The target is the NADH:FMN oxidoreductase of Rhodococcus erythropolis, an enzyme that uses NADH to reduce flavin mononucleotide. Its site combines loops, strands and helices, and faces a 63-residue helical minibinder.

Target sequence: MSDKPNAVSSHTTPDVPEVAATPELSTGICAGDYRAALRRHPAGVTVVTLDSGTGPVGFTATSFSSVSLEPPLVSFNIAETSSSINALKAAESLVIHLLGEHQQHLAQRFARSADQRFADESLWAVLDTGEPVLHGTPSWMRVKVDQLIPVGDHTLVIGLVTRVHAEEDDESAAAPLLYHEGKYYRPTPLGQ

Starting binder: SSDMSDEEFNEFIKRLRDKSDNPDMYSFGMSDDELEELLERALAAAKTPEDRKVIRFWLRRIR

Computed backbone of the complex, before any changes:
């Protein structure tokens, strides 16, 4: 697979616009090596929620990132095979929850069967704009979908932050929930 | 027979799609060899391109 045959018919006119720089640039490393390397990188745990028009949708995500200050943009990825992909493509807005250390149970719930995610109505409420919000979350943001960019086997979602909720007291605020090497953690500050 | 029933297939496909929401965080509660065998059975039973795409997504990830 490292060499591309000339896809033009057997009677092609000479055209050398493509020069092979290295045979491995188009394929990259194998999936096993990729997964092993990325497993070493810790991630903050988030839950994304939205209104599909026929009910609440939500899922746990570990690909959340800041993108831009002006305008205030964030991103996350969603697999092309996700049960949530069609609802997300139709949505104008969503909520991203930055989970606290006490919320491992929500991370697990929203990573499992979609049917059970919203079954316990005591866990969530609905914003006046329709999006579900998970109770007890130290920080969440309402995001207007700005771009959906297909990239490999995922879609990169770019969103404009339009509303933020955060706990007021940083000293007593719940520490974030982390995911690393298949396990959940809370952070411990260095230098103390 | 060894064929996957329609009900068994539909439950498995739904599970695959749900786990695709964050494929890096979740295990299937079985070994990779067991999962591969189940995925191959599902691939043989799949009747739509959409279902085959989901199954192949997961086969690539466990290899």
């Amino acid at each position: 697979m490292s060499d591309k045959p000339n896809a033009v018919s057997s009677h092609t006119t000479p055209d050398v616009p493509e020069v092979a720089a290295t045979p491995e640039l188009s394929t990259g490393i194998c999936a096993g090596d990729y997964r092993a390397a990325l497993r070493r990188h810790p991630a903050g745990v988030t839950v994304v929620t939205l209104d599909s028009g026929t009910g609440p949708v939500g899922f746990t995500a570990t690909s959340f990132s800041s993108v831009s200050l002006e305008p205030p943009l964030v991103s996350f990825n969603i697999a092309e095979t996700s049960s949530s992909i069609n609802a997300l493509k139709a949505a104008e807005s969503l909520v991203i929850h930055l989970l606290g250390e006490h919320q491992q149970h929500l991370a697990q719930r929203f990573a499992r069967s979609a049917d059970q995610r919203f079954a316990d109505e005591s866990l969530w409420a609905v914003l006046d704009t329709g999006e579900p919000v998970l109770h007890g979350t130290p920080s969440w943001m309402r995001v207007k979908v700005d771009q959906l960019i297909p990239v490999g086997d995922h879609t990169l979602v770019i969103g404009l932050v339009t509303r933020v909720h955060a706990e007021e007291d940083d000293e007593s605020a719940a520490a974030p929930l982390l995911y690393h090497e298949g396990k959940y953690y809370r952070p411990t500050p260095l230098g103390q | 027979s060894s064929d996957m029933s329609d009900e068994e297939f539909n439950e498995f496909i739904k599970r695959l799609r749900d786990k695709s929401d964050n494929p890096d965080m979740y295990s299937f509660g079985m070994s990779d060899d067991e999962l591969e065998e189940l995925l191959e059975r599902a691939l043989a039973a799949a009747k739509t391109p959409e279902d085959r795409k989901v199954i192949r997504f997961w086969l690539r990830r466990i290899r």

On the target, the site includes a polar loop (T81 to S83), a strand carrying F59 and T60, the stretch from A111 to R117, the aromatic residues Y179 and Y184, and a helix bearing R35. All structures and binding changes here come from a computer model's assessment of the interface, not from laboratory measurement. Every mutation is in the binder, and each mutant is compared with the parent sequence, the best design up to that point.

The first mutant combines D18F and S20Q in helix 1, and is predicted to bind far more weakly. In the parent, D18 hydrogen-bonds to target S83 and the backbone of A114, while S20 hydrogen-bonds to target T81. The mutant cannot be placed reliably. Phenylalanine cannot replace aspartate's side-chain hydrogen bonds, a plausible cause, though the longer glutamine may also contribute.

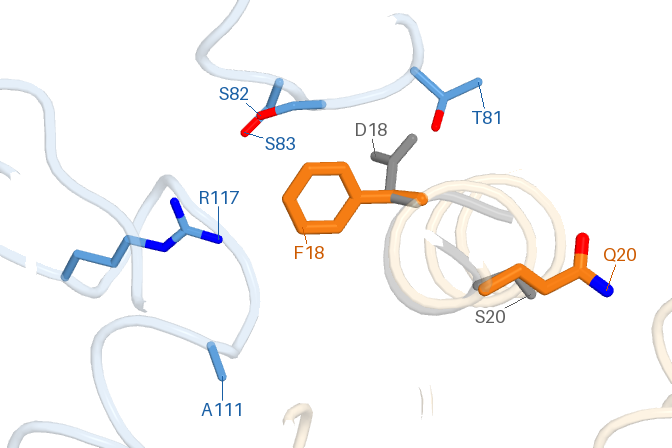
D18F and S20Q near target T81, S83 and R117, with the old binder laid onto the new pose (old side chains gray, new ones orange, target residues blue). The close-ups each come from a single predicted structure, whose polar contacts are dashed; the discussion ignores those that don't recur across predictions.

With K14Y in helix 1 and Y26E in the following loop, the design comes out behind in the prediction. K14 forms a salt bridge with target D115 and a hydrogen bond to S113, whereas tyrosine only grazes that region. E26 trades packing against target R112 for a salt bridge with R35, which apparently does not make up for the losses.

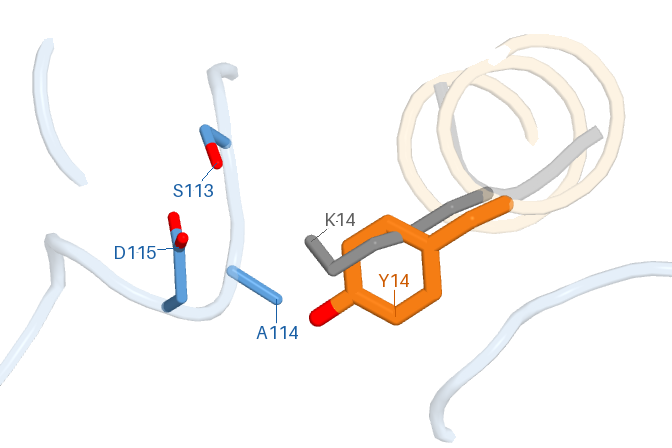
K14Y beside target S113, A114 and D115.

The helix 1 mutant K19Q is a poorer predicted binder. K19 has no consistent partner on the target, and the mutant's placement is uncertain, so the contacts do not explain the decline.

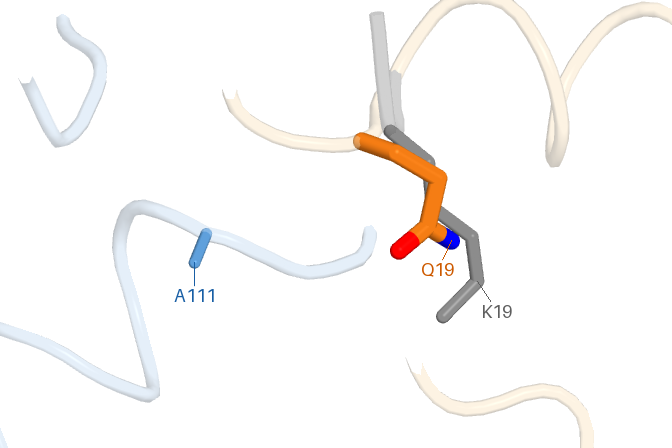
K19Q with target A111.

D21Q, in the loop after helix 1, is predicted to bind more tightly. Aspartate hydrogen-bonds to target S82, S83 and S84 and pairs with R117. Glutamine gives these up, but stays against F59, adds packing with I78 and hydrogen-bonds to the backbone of N77 and A79. Its longer side chain can donate hydrogen bonds as well as accept them, which may suit this stretch of backbone. Binder D24 also gains a salt bridge with target R35. This mutant becomes the parent sequence.

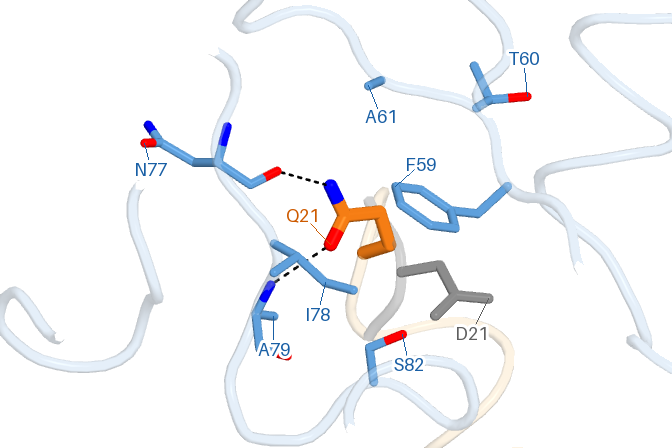
D21Q among target F59, N77, I78, A79 and S82.

Pairing S27N in the loop with R61Y in helix 3 gives a mutant that is inferior by the score. Position 27 has no steady contact before or after, and tyrosine keeps arginine's packing and backbone hydrogen bond with target R35. The binder shifts, however, and its Q21 loses the bond to target N77. Neither mutation can be blamed individually.

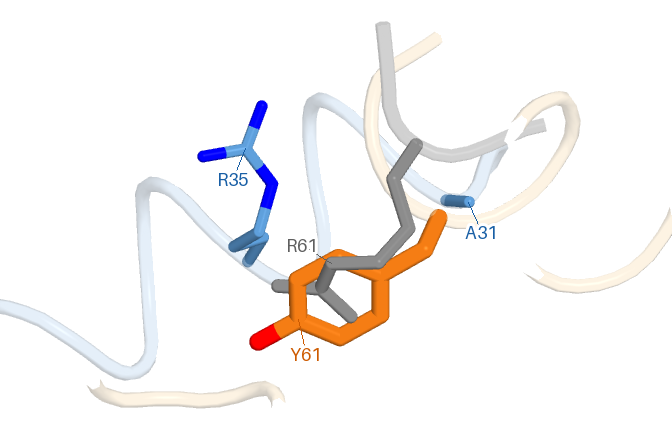
R61Y beside target A31 and R35.

The mutant carrying Q21G, N22S and Y26L in the loop and R60W in helix 3 is predicted to bind far worse. No dependable bound structure emerges. Glycine removes the side chain lying against target F59 and I78, and serine may be too short to copy N22's hydrogen bond to the target T60 backbone. Y26 rests on target R112 in the parent and R60 brushes A31, so the damage could have several sources.

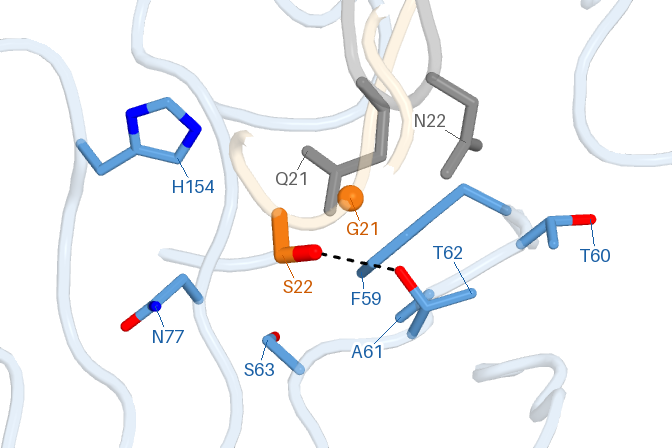
Q21G and N22S near target F59, T60, T62 and N77.

D18Y and S20L in helix 1, together with N22L and M25W in the loop, come out far behind in the prediction. The parent's hydrogen-bonding groups for target S83, T81 and T60 give way to larger, more hydrophobic side chains. A rigid indole also replaces the flexible methionine lying among target T60, A111 and Y179. Lost bonds and crowding are both plausible, but the modelled complex is too uncertain to distinguish them.

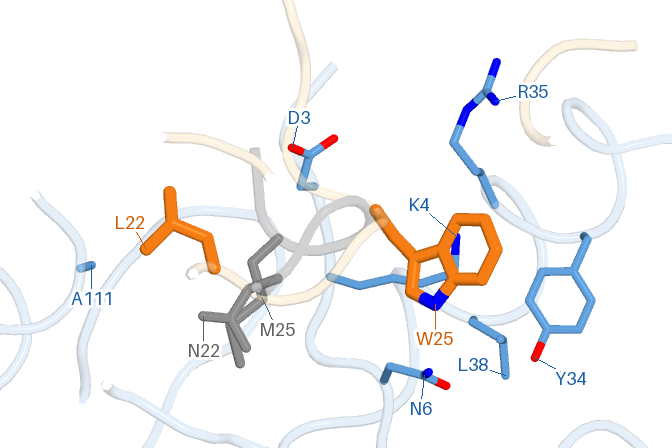
M25W and N22L, with the old binder laid onto the new pose, near target Y34, R35, L38 and A111.

V54L, in helix 3, makes a far poorer predicted binder. Both side chains sit against target T81. Elsewhere, binder R17 loses its backbone hydrogen bond with target S83 and binder M25 leaves target A111, although other hydrogen bonds appear. The larger leucine may push the binder slightly out of position, showing how costly a conservative mutation can be.

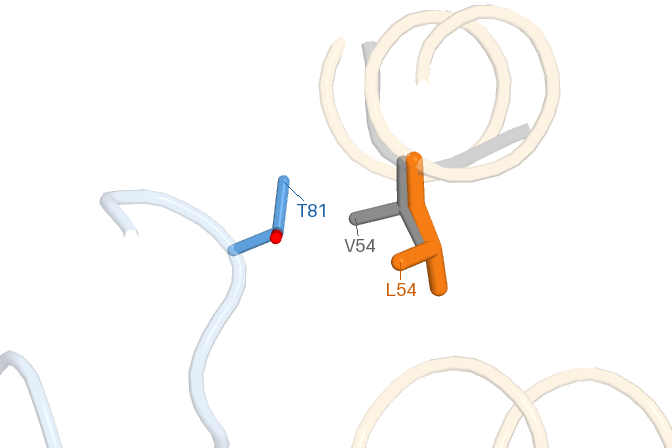
V54L against target T81.

The loop mutant with Q21D and M25A is predicted to bind much more weakly. Aspartate recovers its original bonds to the target's serine loop and R117. Alanine still touches target Y179 but no longer reaches T60 or A111, and binder N22 loses its bond to T60. Some of the decline is expected from undoing D21Q, and the shortened side chain at 25 probably adds to it.

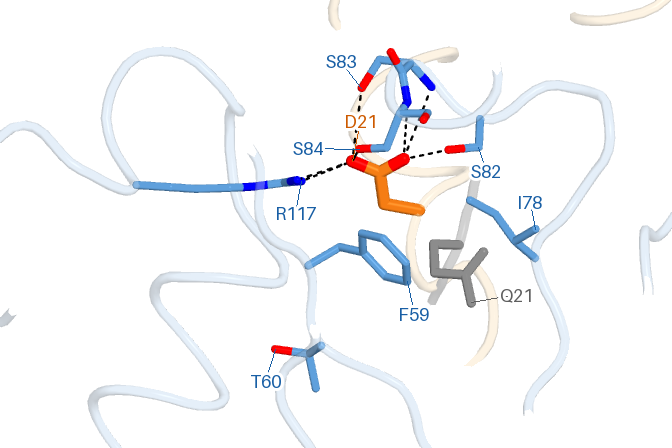
Q21D among target F59, S82, S83, S84 and R117.

R15E in helix 1 with R61Y in helix 3 is superior by the score. Neither residue at 15 contacts the target consistently. Tyrosine at 61 preserves the contacts with target R35 while removing a positive charge beside it. That relief may help, but R61Y fared worse alongside S27N, so the accompanying mutation seems to matter, perhaps here through longer-range electrostatics. Both mutations enter the parent sequence.

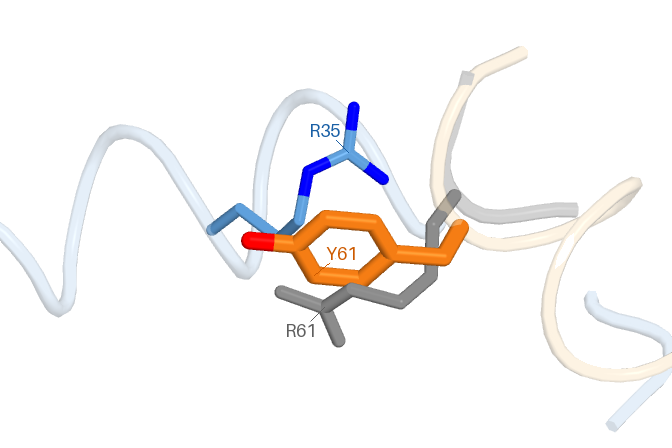
R61Y against target R35.

The next mutant has K19Q in helix 1, Q21D and Y26R in the loop, and R52K in helix 3, and it is predicted to bind better. Q19 now leans on target R112. D21 stays against target F59 and hydrogen-bonds to S82 and the A79 backbone, while R26 and K52 have no steady partners. Binder E15 gains a hydrogen bond to target S113, and binder M25 returns to target A111. Since K19Q alone was unfavorable and glutamine earlier beat aspartate at 21, these preferences appear to depend on the surrounding sequence. All four mutations are carried forward, with no single one earning the credit.

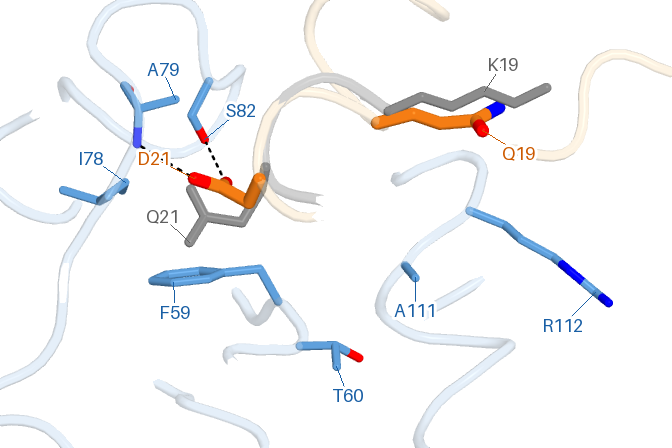
Q21D and K19Q near target F59, A79, S82 and R112.

E11A in helix 1 and D33E in helix 2 leave predicted binding about the same. Neither position engages the target before or after, which probably explains the tolerance, despite some lost packing elsewhere. The parent sequence is retained.

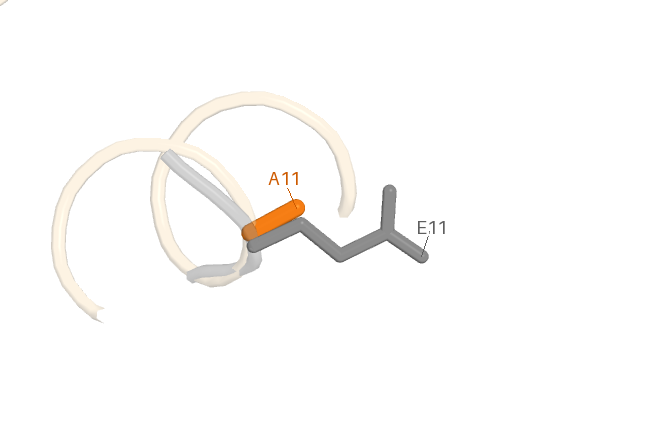
E11A, with no target residue close enough to draw.

The loop mutant D24A comes out about level in the prediction. Position 24 hydrogen-bonds to target Y179 through its backbone, which alanine does too, so the carboxylate appears dispensable here. The mutation is not carried forward.

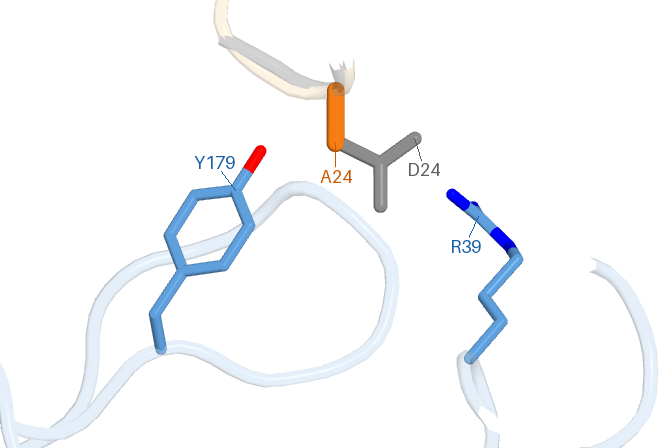
D24A near target R39 and Y179.

When D24A is joined by S27N in the same loop, the mutant is probably a poorer predicted binder. The backbone bond to target Y179 survives, but S27 rests against target R112 and asparagine only skims it. Binder Q19 also loses contact with R112, and binder K14 loses its salt bridge with target D115. As D24A alone is neutral, any real decline likely comes from S27N.

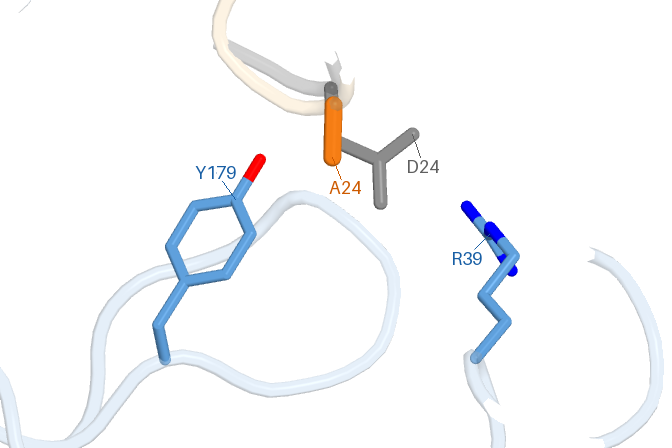
D24A in the double mutant, beside target R39 and Y179.

Combining D24A with E15R in helix 1 gives a mutant predicted to bind far worse. In the parent, E15 lies against target S113 and hydrogen-bonds to it, whereas the mutant finds no reliable placement. The neutrality of D24A points to the charge reversal, and arginine may be unwelcome near a target segment that already carries R112 and R117.

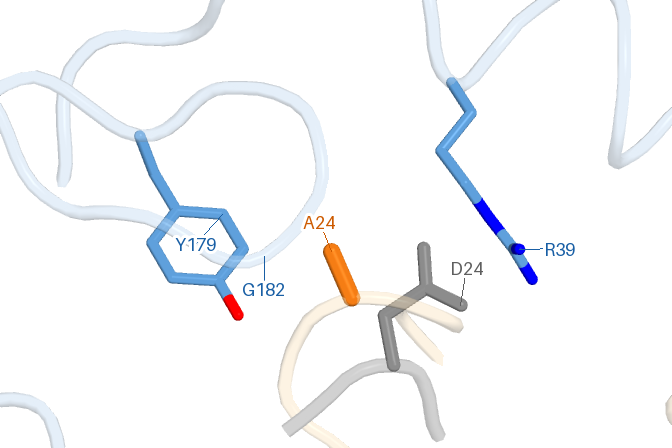
D24A near target R39, Y179 and G182.

The best design overall is therefore the mutant made with K19Q, Q21D, Y26R and R52K, which also inherits R15E and R61Y. Position 21 is back to its starting aspartate. The design has a confidently modelled interface and is predicted to bind far better than the starting binder.

Final binder: SSDMSDEEFNEFIKELRDQSDNPDMRSFGMSDDELEELLERALAAAKTPEDKKVIRFWLRYIR

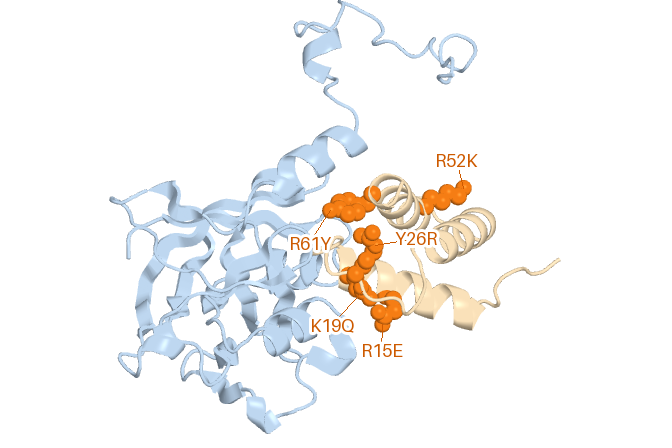
The final complex, with the target pale blue, the binder pale orange and side chains that differ from the start as orange spheres.

For this target, the predictions favor a polar face on binder helix 1: lysine at 14 for target D115, glutamate at 15 for S113, aspartate at 18 for S83 and A114, and serine at 20 for T81. In the binder's loop, they favor aspartate or glutamine at 21, depending on context, asparagine at 22 for the target T60 backbone, and a flexible hydrophobic methionine at 25 against target A111 and Y179. Position 24 contributes through its backbone. On helix 3, a compact valine at 54 suits target T81, and an uncharged tyrosine at 61 can sit beside target R35.

Many of these preferences rest on mutations made together. The clearest changes to avoid, by the predictions, are leucine at 54 and a return to arginine at 15. Less direct evidence warns against aromatic side chains at 18, shortening or enlarging residue 25, and asparagine at 27.